# Notebook: a nanobody against the YlxP-like protein of Thermincola

## The two chains and the site

The target was a YlxP-like protein from Thermincola; the chain used may be one domain of it. The binder was a nanobody of 124 residues. Residues are numbered sequentially along each chain, so nanobody numbers do not follow an antibody scheme.

Target sequence: MFVGICSVDIHIPWARSLKDKRQELKGIIDKLKNRFNVSVAEVAAQDFWQHAVLGISTVSASADLTRQTLQKAVDYIEENANVEVVDFNIEVL

Starting nanobody sequence: QVQLVESGGGLVQTGDSLRLSCAASGRTSGIVEMGWFRQAPGKERELVAAIVWSDGSTYYADFAKGRFTISRDNAKNMLYLRMSSLKPEDTAVYYCAADARLRTSSGDDYIAYWGQGTQVTVSS

Folding the sequences together gives this model.
Amino acid sequence: MFVGICSVDIHIPWARSLKDKRQELKGIIDKLKNRFNVSVAEVAAQDFWQHAVLGISTVSASADLTRQTLQKAVDYIEENANVEVVDFNIEVL
Amino acid sequence: QVQLVESGGGLVQTGDSLRLSCAASGRTSGIVEMGWFRQAPGKERELVAAIVWSDGSTYYADFAKGRFTISRDNAKNMLYLRMSSLKPEDTAVYYCAADARLRTSSGDDYIAYWGQGTQVTVSS
Repeated sequence: MFVGICSVDIHIPWARSLKDKRQELKGIIDKLKNRFNVSVAEVAAQDFWQHAVLGISTVSASADLTRQTLQKAVDYIEENANVEVVDFNIEVL
Repeated sequence: QVQLVESGGGLVQTGDSLRLSCAASGRTSGIVEMGWFRQAPGKERELVAAIVWSDGSTYYADFAKGRFTISRDNAKNMLYLRMSSLKPEDTAVYYCAADARLRTSSGDDYIAYWGQGTQVTVSS
């Protein structure tokens, strides 16, 4: 059993309130859950309007598949969300 | 691992100006964003202003626009809030806060640091 953990550091320069950030993040989280077998939540920077950290996790019998799923999730955010991915980190346990 | 110490609060009169300072020390290289928050008695803590550390861009709560200015001195690891045209409703404890990424051998942790706060009281 392999557990994948990913953190994604996101900048949202057009957010002018927590409501703006939450709306953008909800859209991203919903799309990720619909497209990938992942659990997703905002895990840090909850008080700041233009910074968010998403935590993404998945589990499978293959370390390679686990890592690949998380990489695809990050790629999806970069290609399809109205945010800037500043950095990310993937770990397979 | 990051310590934040606010100063510059006090008792002032309506219309006065005041400058708050926040000294950051410790492992400050991981700071992603810093800002000022305030909490009045019986109210929830609210953002006043923030600086995104990577590009220096700033943003403000509506009540602060036009009256407050956030700035930083990277060489001294200082964050400032200049408050002008102060009103009694600005009375609150003002907190300096930082969000920092800490790189570890097993990944990145993200930690929020808060100062102890400095009281600002604006008399009518």

Every structure and binding outcome below was computed, not measured, and whether any of these designs really binds is unknown.

The site on the target combined strand residues with one loop. The strands supplied Asp9, His11, His51 and Val53, along with an acidic stretch that included Glu84, Asp87 and Glu91. The loop ran from Ala45 to Gln50 and exposed two large aromatic residues, Phe48 and Trp49.

In the starting model, the nanobody's CDR1 and CDR2 covered Phe48, His11 and His51. Tyr59 of CDR2 reached Trp49 and Gln50. In CDR3, Arg101 and Arg103 formed salt bridges with the target's acidic residues, while Tyr110 lay against Asp9, Ala44 and Val53.

## CDR1, CDR2 and the CDR3 tip

The first variant carried p.Glu33Ser in CDR1 and p.Val52Leu in CDR2. Glu33 had lain against the target's Phe48, and Val52 against its His11. The modeled complex suggested that the pair, versus the incumbent, loosened binding to the target by a wide margin. The starting design remained the incumbent. The model settled on no reliable placement for the variant, so there were no new contacts to explain the drop.

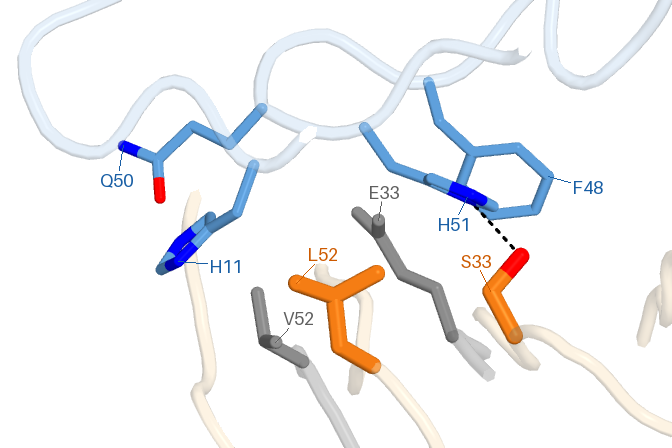
Close-up of p.Glu33Ser and p.Val52Leu near target residues His11, Phe48, Gln50 and His51, with old side chains gray, new ones orange and the target's residues blue. Dashes in these pictures mark polar contacts in a single prediction; some don't hold up in repeat predictions, and the text doesn't count them.

The next variant changed three CDR3 residues: p.Ala97Glu, p.Gly107Asp and p.Asp108Gly. Ala97 had only grazed Phe48. Gly107 had made a hydrogen bond from its own backbone to the target's Glu91, and Asp108 had sat near Asp87, negative beside negative. Note: the triple mutation was expected to weaken the complex with the target severely, and the incumbent stayed. Again no dependable pose emerged. One plausible cost was a new negative charge at position 107, close to Glu91, but the three mutations could not be separated.

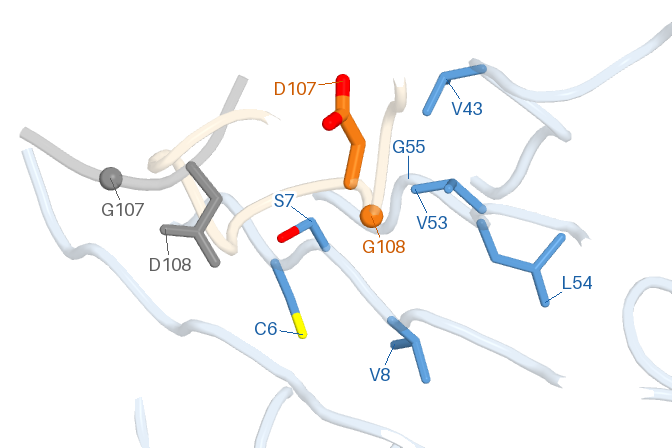
Close-up of p.Gly107Asp and p.Asp108Gly, laid onto the earlier design's pose, with target residues including Ser7, Val43 and Val53.

A further variant tested p.Glu33Ser alone, again replacing the side chain that lay against Phe48. In the event of this mutation, affinity for the target would probably decrease, though less drastically than with the earlier pair. The incumbent was kept. Serine is much smaller than glutamate and may have covered less of Phe48, but without a trustworthy pose that remained a guess.

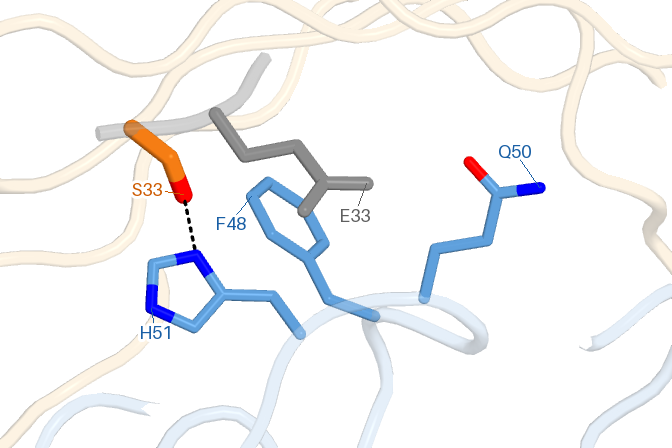
Close-up of p.Glu33Ser with target residues Phe48, Gln50 and His51.

## Tyr59 and the Trp49–Gln50 loop

This variant joined p.Tyr59Thr in CDR2 to p.Tyr110Phe in CDR3. The Tyr59 side chain had hydrogen-bonded to the target backbone at Trp49 and Gln50 while lying against both residues. Tyr110 had contacted Asp9, Ala44 and Val53. Effect on predicted affinity, p.Tyr59Thr with p.Tyr110Phe: strongly detrimental. The incumbent did not change. The variant's pose was unresolved; threonine has no aromatic ring to cover the loop, which may have contributed.

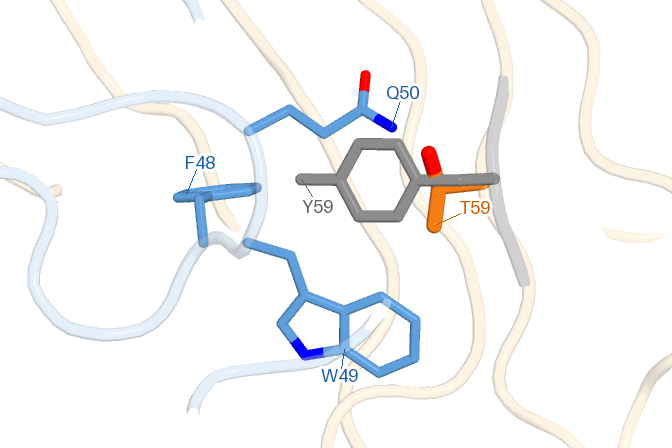
Close-up of p.Tyr59Thr, laid onto the earlier design's pose, with target residues Phe48, Trp49 and Gln50.

Next came p.Tyr59Val by itself, at the same contact with Trp49 and Gln50. Status of p.Tyr59Val: predicted affinity diminished versus the incumbent, which was retained. No pose could be relied on here either. Valine's side chain cannot hydrogen-bond, so the tyrosine's links to the loop backbone were probably missed.

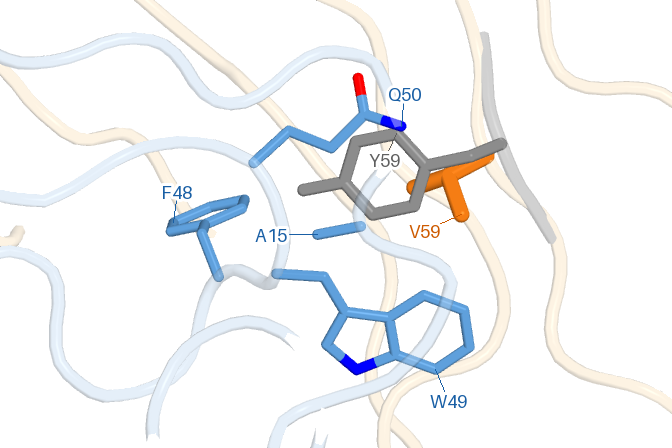
Close-up of p.Tyr59Val, laid onto the earlier design's pose, with target residues Ala15, Phe48, Trp49 and Gln50.

## Around Phe48, from CDR1 to CDR3

The following variant combined p.Glu33Tyr and p.Gly35Lys in CDR1 with p.Asp108Tyr in CDR3. Glu33 lay against Phe48, Gly35 just brushed it, and Asp108 sat near the like-charged Asp87. The modeled complex suggested that the three mutations together, versus the incumbent, loosened binding greatly. The incumbent stood. With no settled placement, the blame could not be assigned; the large side chains added at 33 and 35 may have crowded the surface around Phe48.

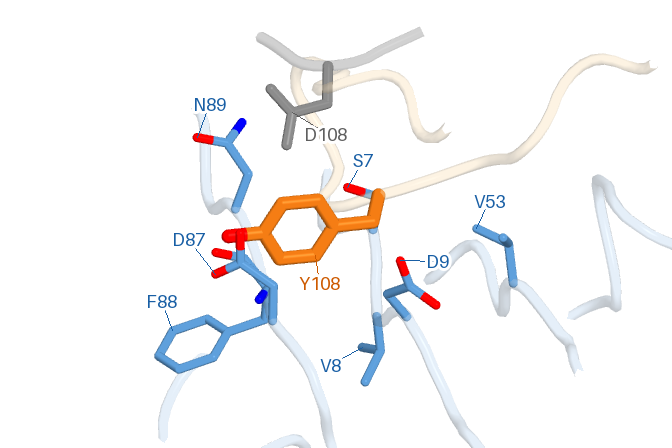
Close-up of p.Asp108Tyr, laid onto the earlier design's pose, with target residues including Asp9, Val53, Asp87 and Asn89.

Another variant paired p.Thr58Ala in CDR2 with p.Asp99Ile in CDR3. Thr58 had no steady contact with the target, while Asp99 lay against Ala45 and Phe48. Note: this pair was expected to strengthen the complex with the target by a large margin, and it became the incumbent.

Ile99 kept Ala45 and Phe48 and added His51. Glu33 now touched His51 as well and hydrogen-bonded to it. Arg101 lost its salt bridge with Asp9, Gly107 its backbone hydrogen bond to Glu91, and Tyr110 its contact with Ala44. A nonpolar side chain plausibly suited the Ala45–Phe48 surface better than a charged one. Ala58 still touched nothing, which pointed towards Ile99, although neither mutation was tested alone.

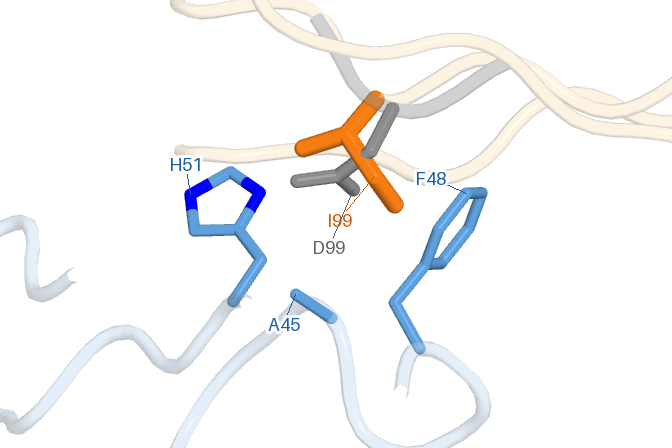
Close-up of p.Asp99Ile with target residues Ala45, Phe48 and His51.

From that incumbent, a variant carried p.Glu33Asp and p.Tyr110Val. Glu33 contacted Phe48 and His51, with a hydrogen bond to the latter; Tyr110 lay against Asp9 and Val53. In the event of both mutations, affinity for the target would probably decrease, and the incumbent was kept.

Asp33 preserved its predecessor's contacts. Val110 touched Ala44 and Val53 but no longer Asp9. Arg101 regained its salt bridge with Asp9 and added a hydrogen bond to Ser7, Ala97 met Phe48, and Asp108 moved out of range of Asp87. These gains did not rescue the prediction. The loss of tyrosine's larger aromatic surface was one possible reason.

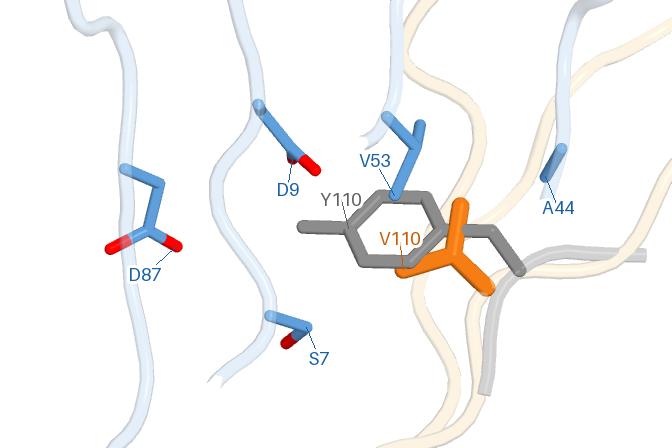
Close-up of p.Tyr110Val with target residues Ser7, Asp9, Ala44, Val53 and Asp87.

The next variant made two small enlargements, p.Gly35Ala and p.Ala50Val. Gly35 skimmed Phe48, and Ala50 lay directly against it. Effect on predicted affinity, p.Gly35Ala with p.Ala50Val: heavily detrimental. The incumbent remained. No stable pose was available, but added bulk on both sides of a close contact with Phe48 may have been hard to fit.

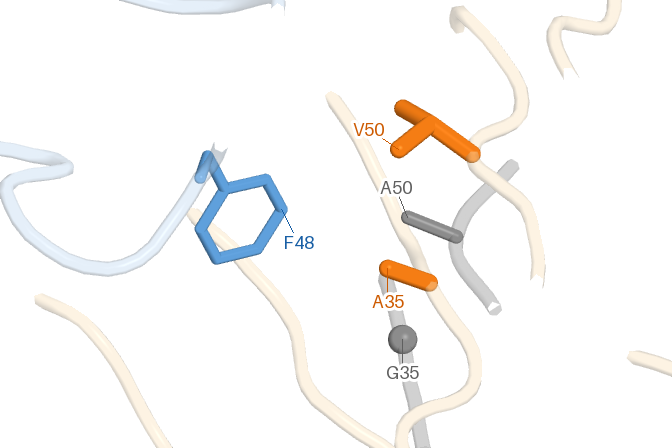
Close-up of p.Ala50Val and p.Gly35Ala with target residue Phe48.

## Tyr59 once more, then CDR2 over His11

A single mutation, p.Tyr59Trp, replaced the side chain bonded to the loop backbone at Trp49 and Gln50. Status of p.Tyr59Trp: predicted affinity sharply diminished versus the incumbent, which held its place. Trp59 turned to His11 and Gln50, hydrogen-bonding to Gln50, but lost Trp49 and both backbone links. Tyr110 regained Ala44, and Asp108 was no longer near Asp87. An aromatic ring alone was apparently not enough without tyrosine's particular set of contacts.

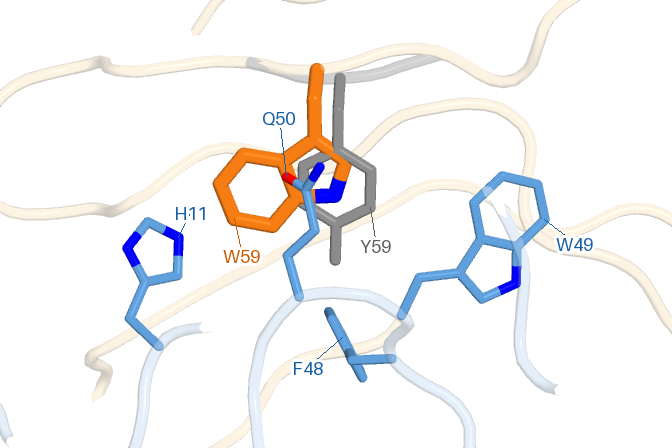
Close-up of p.Tyr59Trp with target residues His11, Phe48, Trp49 and Gln50.

The pair p.Glu33Ser and p.Val52Leu then returned on the newer background, joined by p.Ser106Phe in CDR3. Glu33 touched Phe48 and His51 and hydrogen-bonded to His51, Val52 lay against His11, and Ser106 just grazed Ile5, Glu91 and Leu93. The modeled complex suggested that the three mutations, versus the incumbent, tightened binding to the target. They were carried forward.

Ser33 kept both neighbors but not the hydrogen bond. Leu52 stayed on His11, Phe106 still made only marginal contact, and Tyr110 regained Ala44. Leucine's larger nonpolar surface may have helped at His11, though the gain belonged to the group. The contacts did not show why Ser33 was acceptable here when it had scored poorly alone on the starting design.

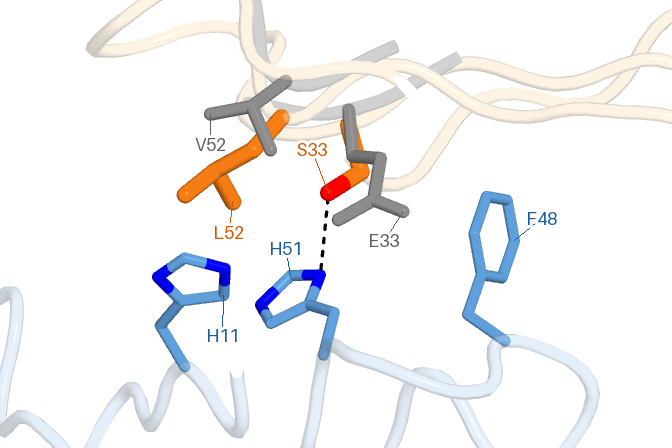
Close-up of p.Glu33Ser and p.Val52Leu with target residues His11, Phe48 and His51.

The following variant introduced charge at three places: p.Ser33Asp, p.Ala50Glu and p.Tyr59Arg. Ser33 contacted Phe48 and His51, Ala50 lay against Phe48, and Tyr59 held the Trp49–Gln50 backbone. Note: the trio was expected to weaken the complex with the target profoundly. The incumbent stayed.

Asp33 hydrogen-bonded to His51, and Glu50 to the backbone of Trp49 and Gln50. Arg59 bonded to the backbone of Pro13 and touched Gln50, while Ile99 lost His51. Despite the new polar bonds, placing charges against a partly aromatic surface may have cost more than it returned.

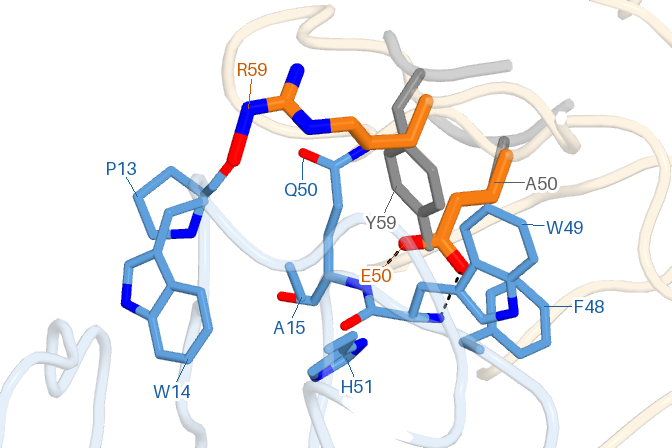
Close-up of p.Tyr59Arg and p.Ala50Glu with target residues including Pro13, Phe48, Trp49 and Gln50.

## From His11 to the Glu91–Leu93 edge

One variant combined p.Leu52Ile, p.Phe106Ile and p.Gly107Asp. Leu52 lay against His11, Phe106 lightly met Ile5, Glu91 and Leu93, and Gly107 skirted Asn89 and Glu91. In the event of all three, affinity for the target would probably fall steeply, so the incumbent was retained. Ile52 touched His11 and Gln50, Ile106 settled on Leu93, and Asp107 came near Ile5, Asn89 and Glu91. Repulsion between Asp107 and Glu91 was a reasonable suspect, but it was not isolated.

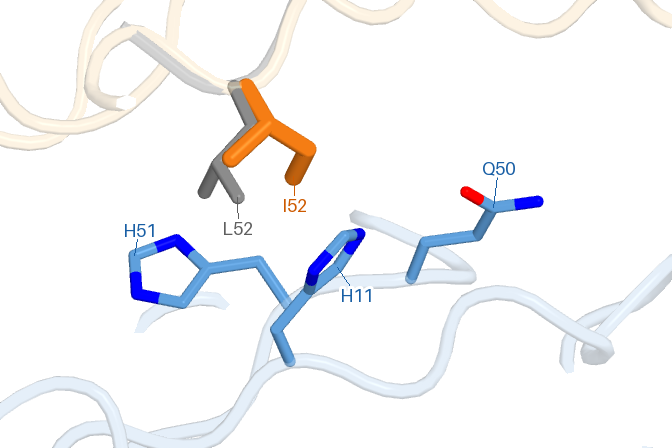
Close-up of p.Leu52Ile with target residues His11, Gln50 and His51.

Another variant restored three starting residues: p.Ser33Glu, p.Ile99Asp and p.Phe106Ser. Ser33 touched Phe48 and His51, Ile99 touched those two and Ala45, and Phe106 lightly met the Leu93 edge. Effect on predicted affinity, these three together: severely detrimental. The incumbent was unchanged. No firm pose resulted, but returning a charge to the nonpolar Ala45–Phe48 contact was a likely part of the loss.

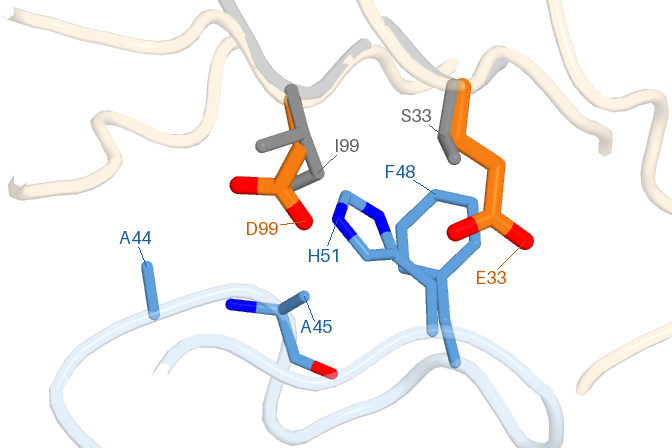
Close-up of p.Ile99Asp and p.Ser33Glu, laid onto the earlier design's pose, with target residues Ala44, Ala45, Phe48 and His51.

Then p.Phe106Ala was tested alone, at the same marginal contact with Ile5, Glu91 and Leu93. Status of p.Phe106Ala: predicted affinity about the same as the incumbent's, which was kept. Ala106 met the same three residues just as lightly, though Tyr110 lost Ala44. The phenylalanine ring apparently added little here.

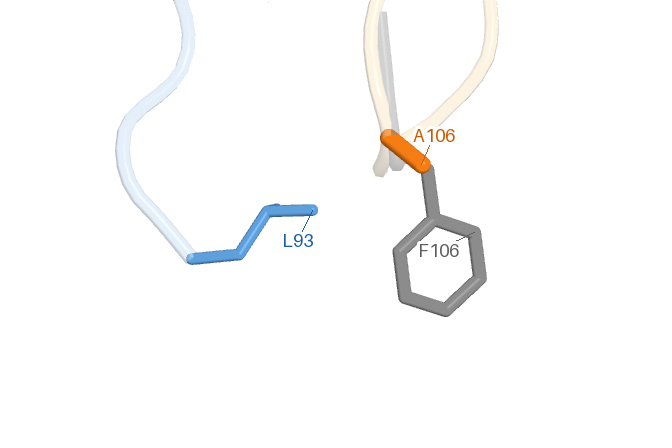
Close-up of p.Phe106Ala with target residue Leu93.

## The acidic strand: Asp87, Val86 and Glu84

The variant p.Arg103Tyr removed a CDR3 arginine that formed a salt bridge with the target's Asp87. The modeled complex suggested that this mutation, versus the incumbent, loosened binding to the target; the incumbent stayed. Tyr103 found no steady partner, and the nanobody's Lys65 came near the like-charged Arg16. Losing a positive charge opposite Asp87 was the simplest explanation.

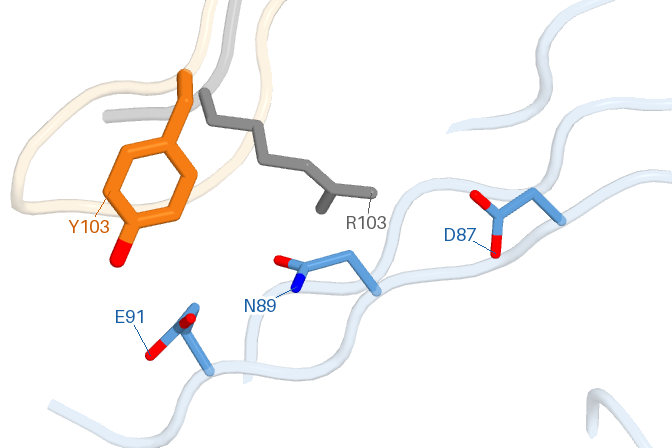
Close-up of p.Arg103Tyr with target residues Asp87, Asn89 and Glu91.

In CDR2, p.Ser54His replaced a small residue that had only skimmed Val86. Note: this single mutation was expected to strengthen the complex with the target, and it was adopted into the incumbent. His54 lay against both His11 and Val86, while Asp55 came near Glu84, an unfavorable pairing of like charges. The larger side chain probably helped by covering more of the target.

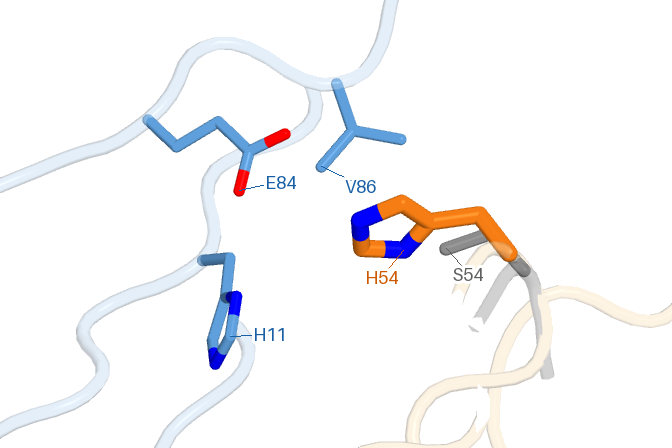
Close-up of p.Ser54His with target residues His11, Glu84 and Val86.

## CDR2 and CDR3 across the histidines

A variant paired p.Leu52Ile with p.Ile99Gly. Leu52 now touched His11 and His51, while Ile99 spanned Ala45, Phe48 and His51. In the event of both mutations, affinity for the target would probably decrease greatly, and the incumbent remained. The model gave no secure placement. Glycine has no side chain with which to cover that patch, a likely contributor to the loss.

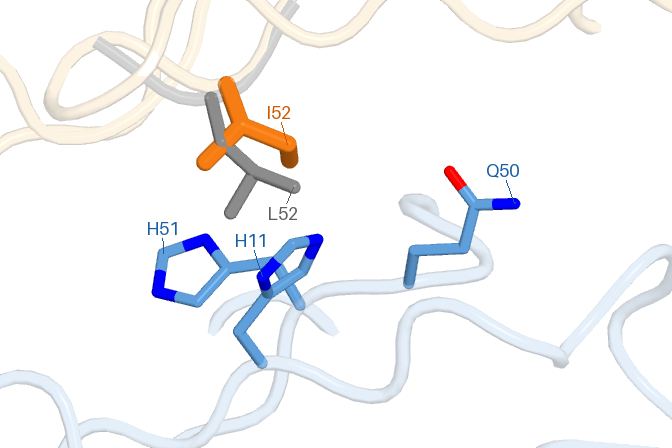
Close-up of p.Leu52Ile with target residues His11, Gln50 and His51.

Another CDR2 variant carried p.Leu52Asp and p.Tyr59Asn. Leu52 touched His11 and His51; Tyr59 lay against Trp49 and Gln50 and bonded to their backbone. Effect on predicted affinity, p.Leu52Asp with p.Tyr59Asn: strongly detrimental. The incumbent was kept. Asp52 retained only His11, Asn59 only Gln50, and Asp108 was no longer near Asp87. The missing backbone bonds and nonpolar contact together offered a plausible reason.

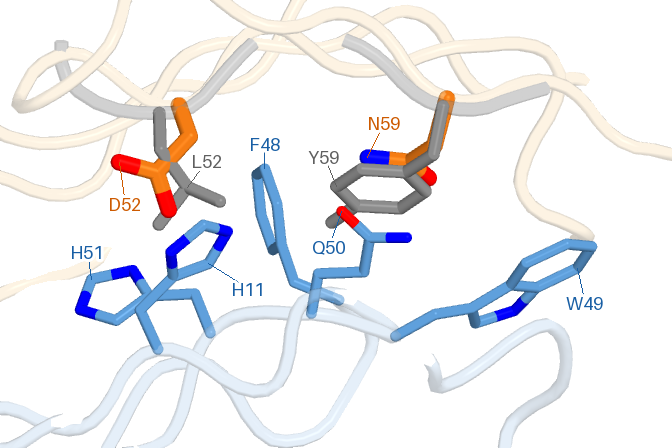
Close-up of p.Tyr59Asn and p.Leu52Asp with target residues including His11, Trp49, Gln50 and His51.

The overall best was therefore the incumbent with p.Ser54His. Relative to the start, it carried p.Glu33Ser, p.Val52Leu, p.Ser54His, p.Thr58Ala, p.Asp99Ile and p.Ser106Phe, and its predicted binding was far stronger.

Final nanobody sequence: QVQLVESGGGLVQTGDSLRLSCAASGRTSGIVSMGWFRQAPGKERELVAAILWHDGSAYYADFAKGRFTISRDNAKNMLYLRMSSLKPEDTAVYYCAAIARLRTSFGDDYIAYWGQGTQVTVSS

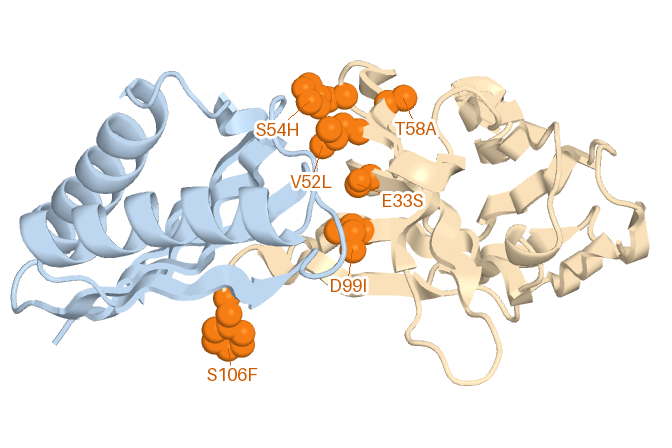
The whole final complex, with the target pale blue, the binder pale orange and the side chains that differ from the start shown as orange spheres.

## What this target wants from a binder

The predictions favored a nonpolar side chain at nanobody position 99, against the target's Ala45, Phe48 and His51. Isoleucine arrived in a greatly improved pair, and variants that replaced it with aspartate or glycine fell sharply, though always alongside other mutations.

Tyrosine at 59 had the clearest support. Valine and tryptophan each lost when tested alone, and threonine, arginine and asparagine lost in combinations. What set tyrosine apart was contact with both Trp49 and Gln50 together with hydrogen bonds to their backbone.

Arginine at 103 was favored opposite Asp87, and histidine at 54 over His11 and Val86; each rested on a single-mutation test. Leucine at 52 suited the histidines in the best design, but its own contribution was never isolated. Position 50 seemed to want something small beside Phe48, again judged only from combinations.

Serine at 33 depended on its surroundings: it was unfavorable alone at the start, yet part of an improved group once Ile99 was present. Position 106 was permissive, with alanine about as good as phenylalanine.

The predictions advised against charge facing Phe48 and its neighbors, loss of the Tyr59 contacts, and, more tentatively, a negative residue at 107 near Glu91. Asp108 near Asp87 and Asp55 near Glu84 remained as like-charge pairings in the best model. Neither was resolved by these variants: replacements at 108 came only in losing groups, and 55 was never changed.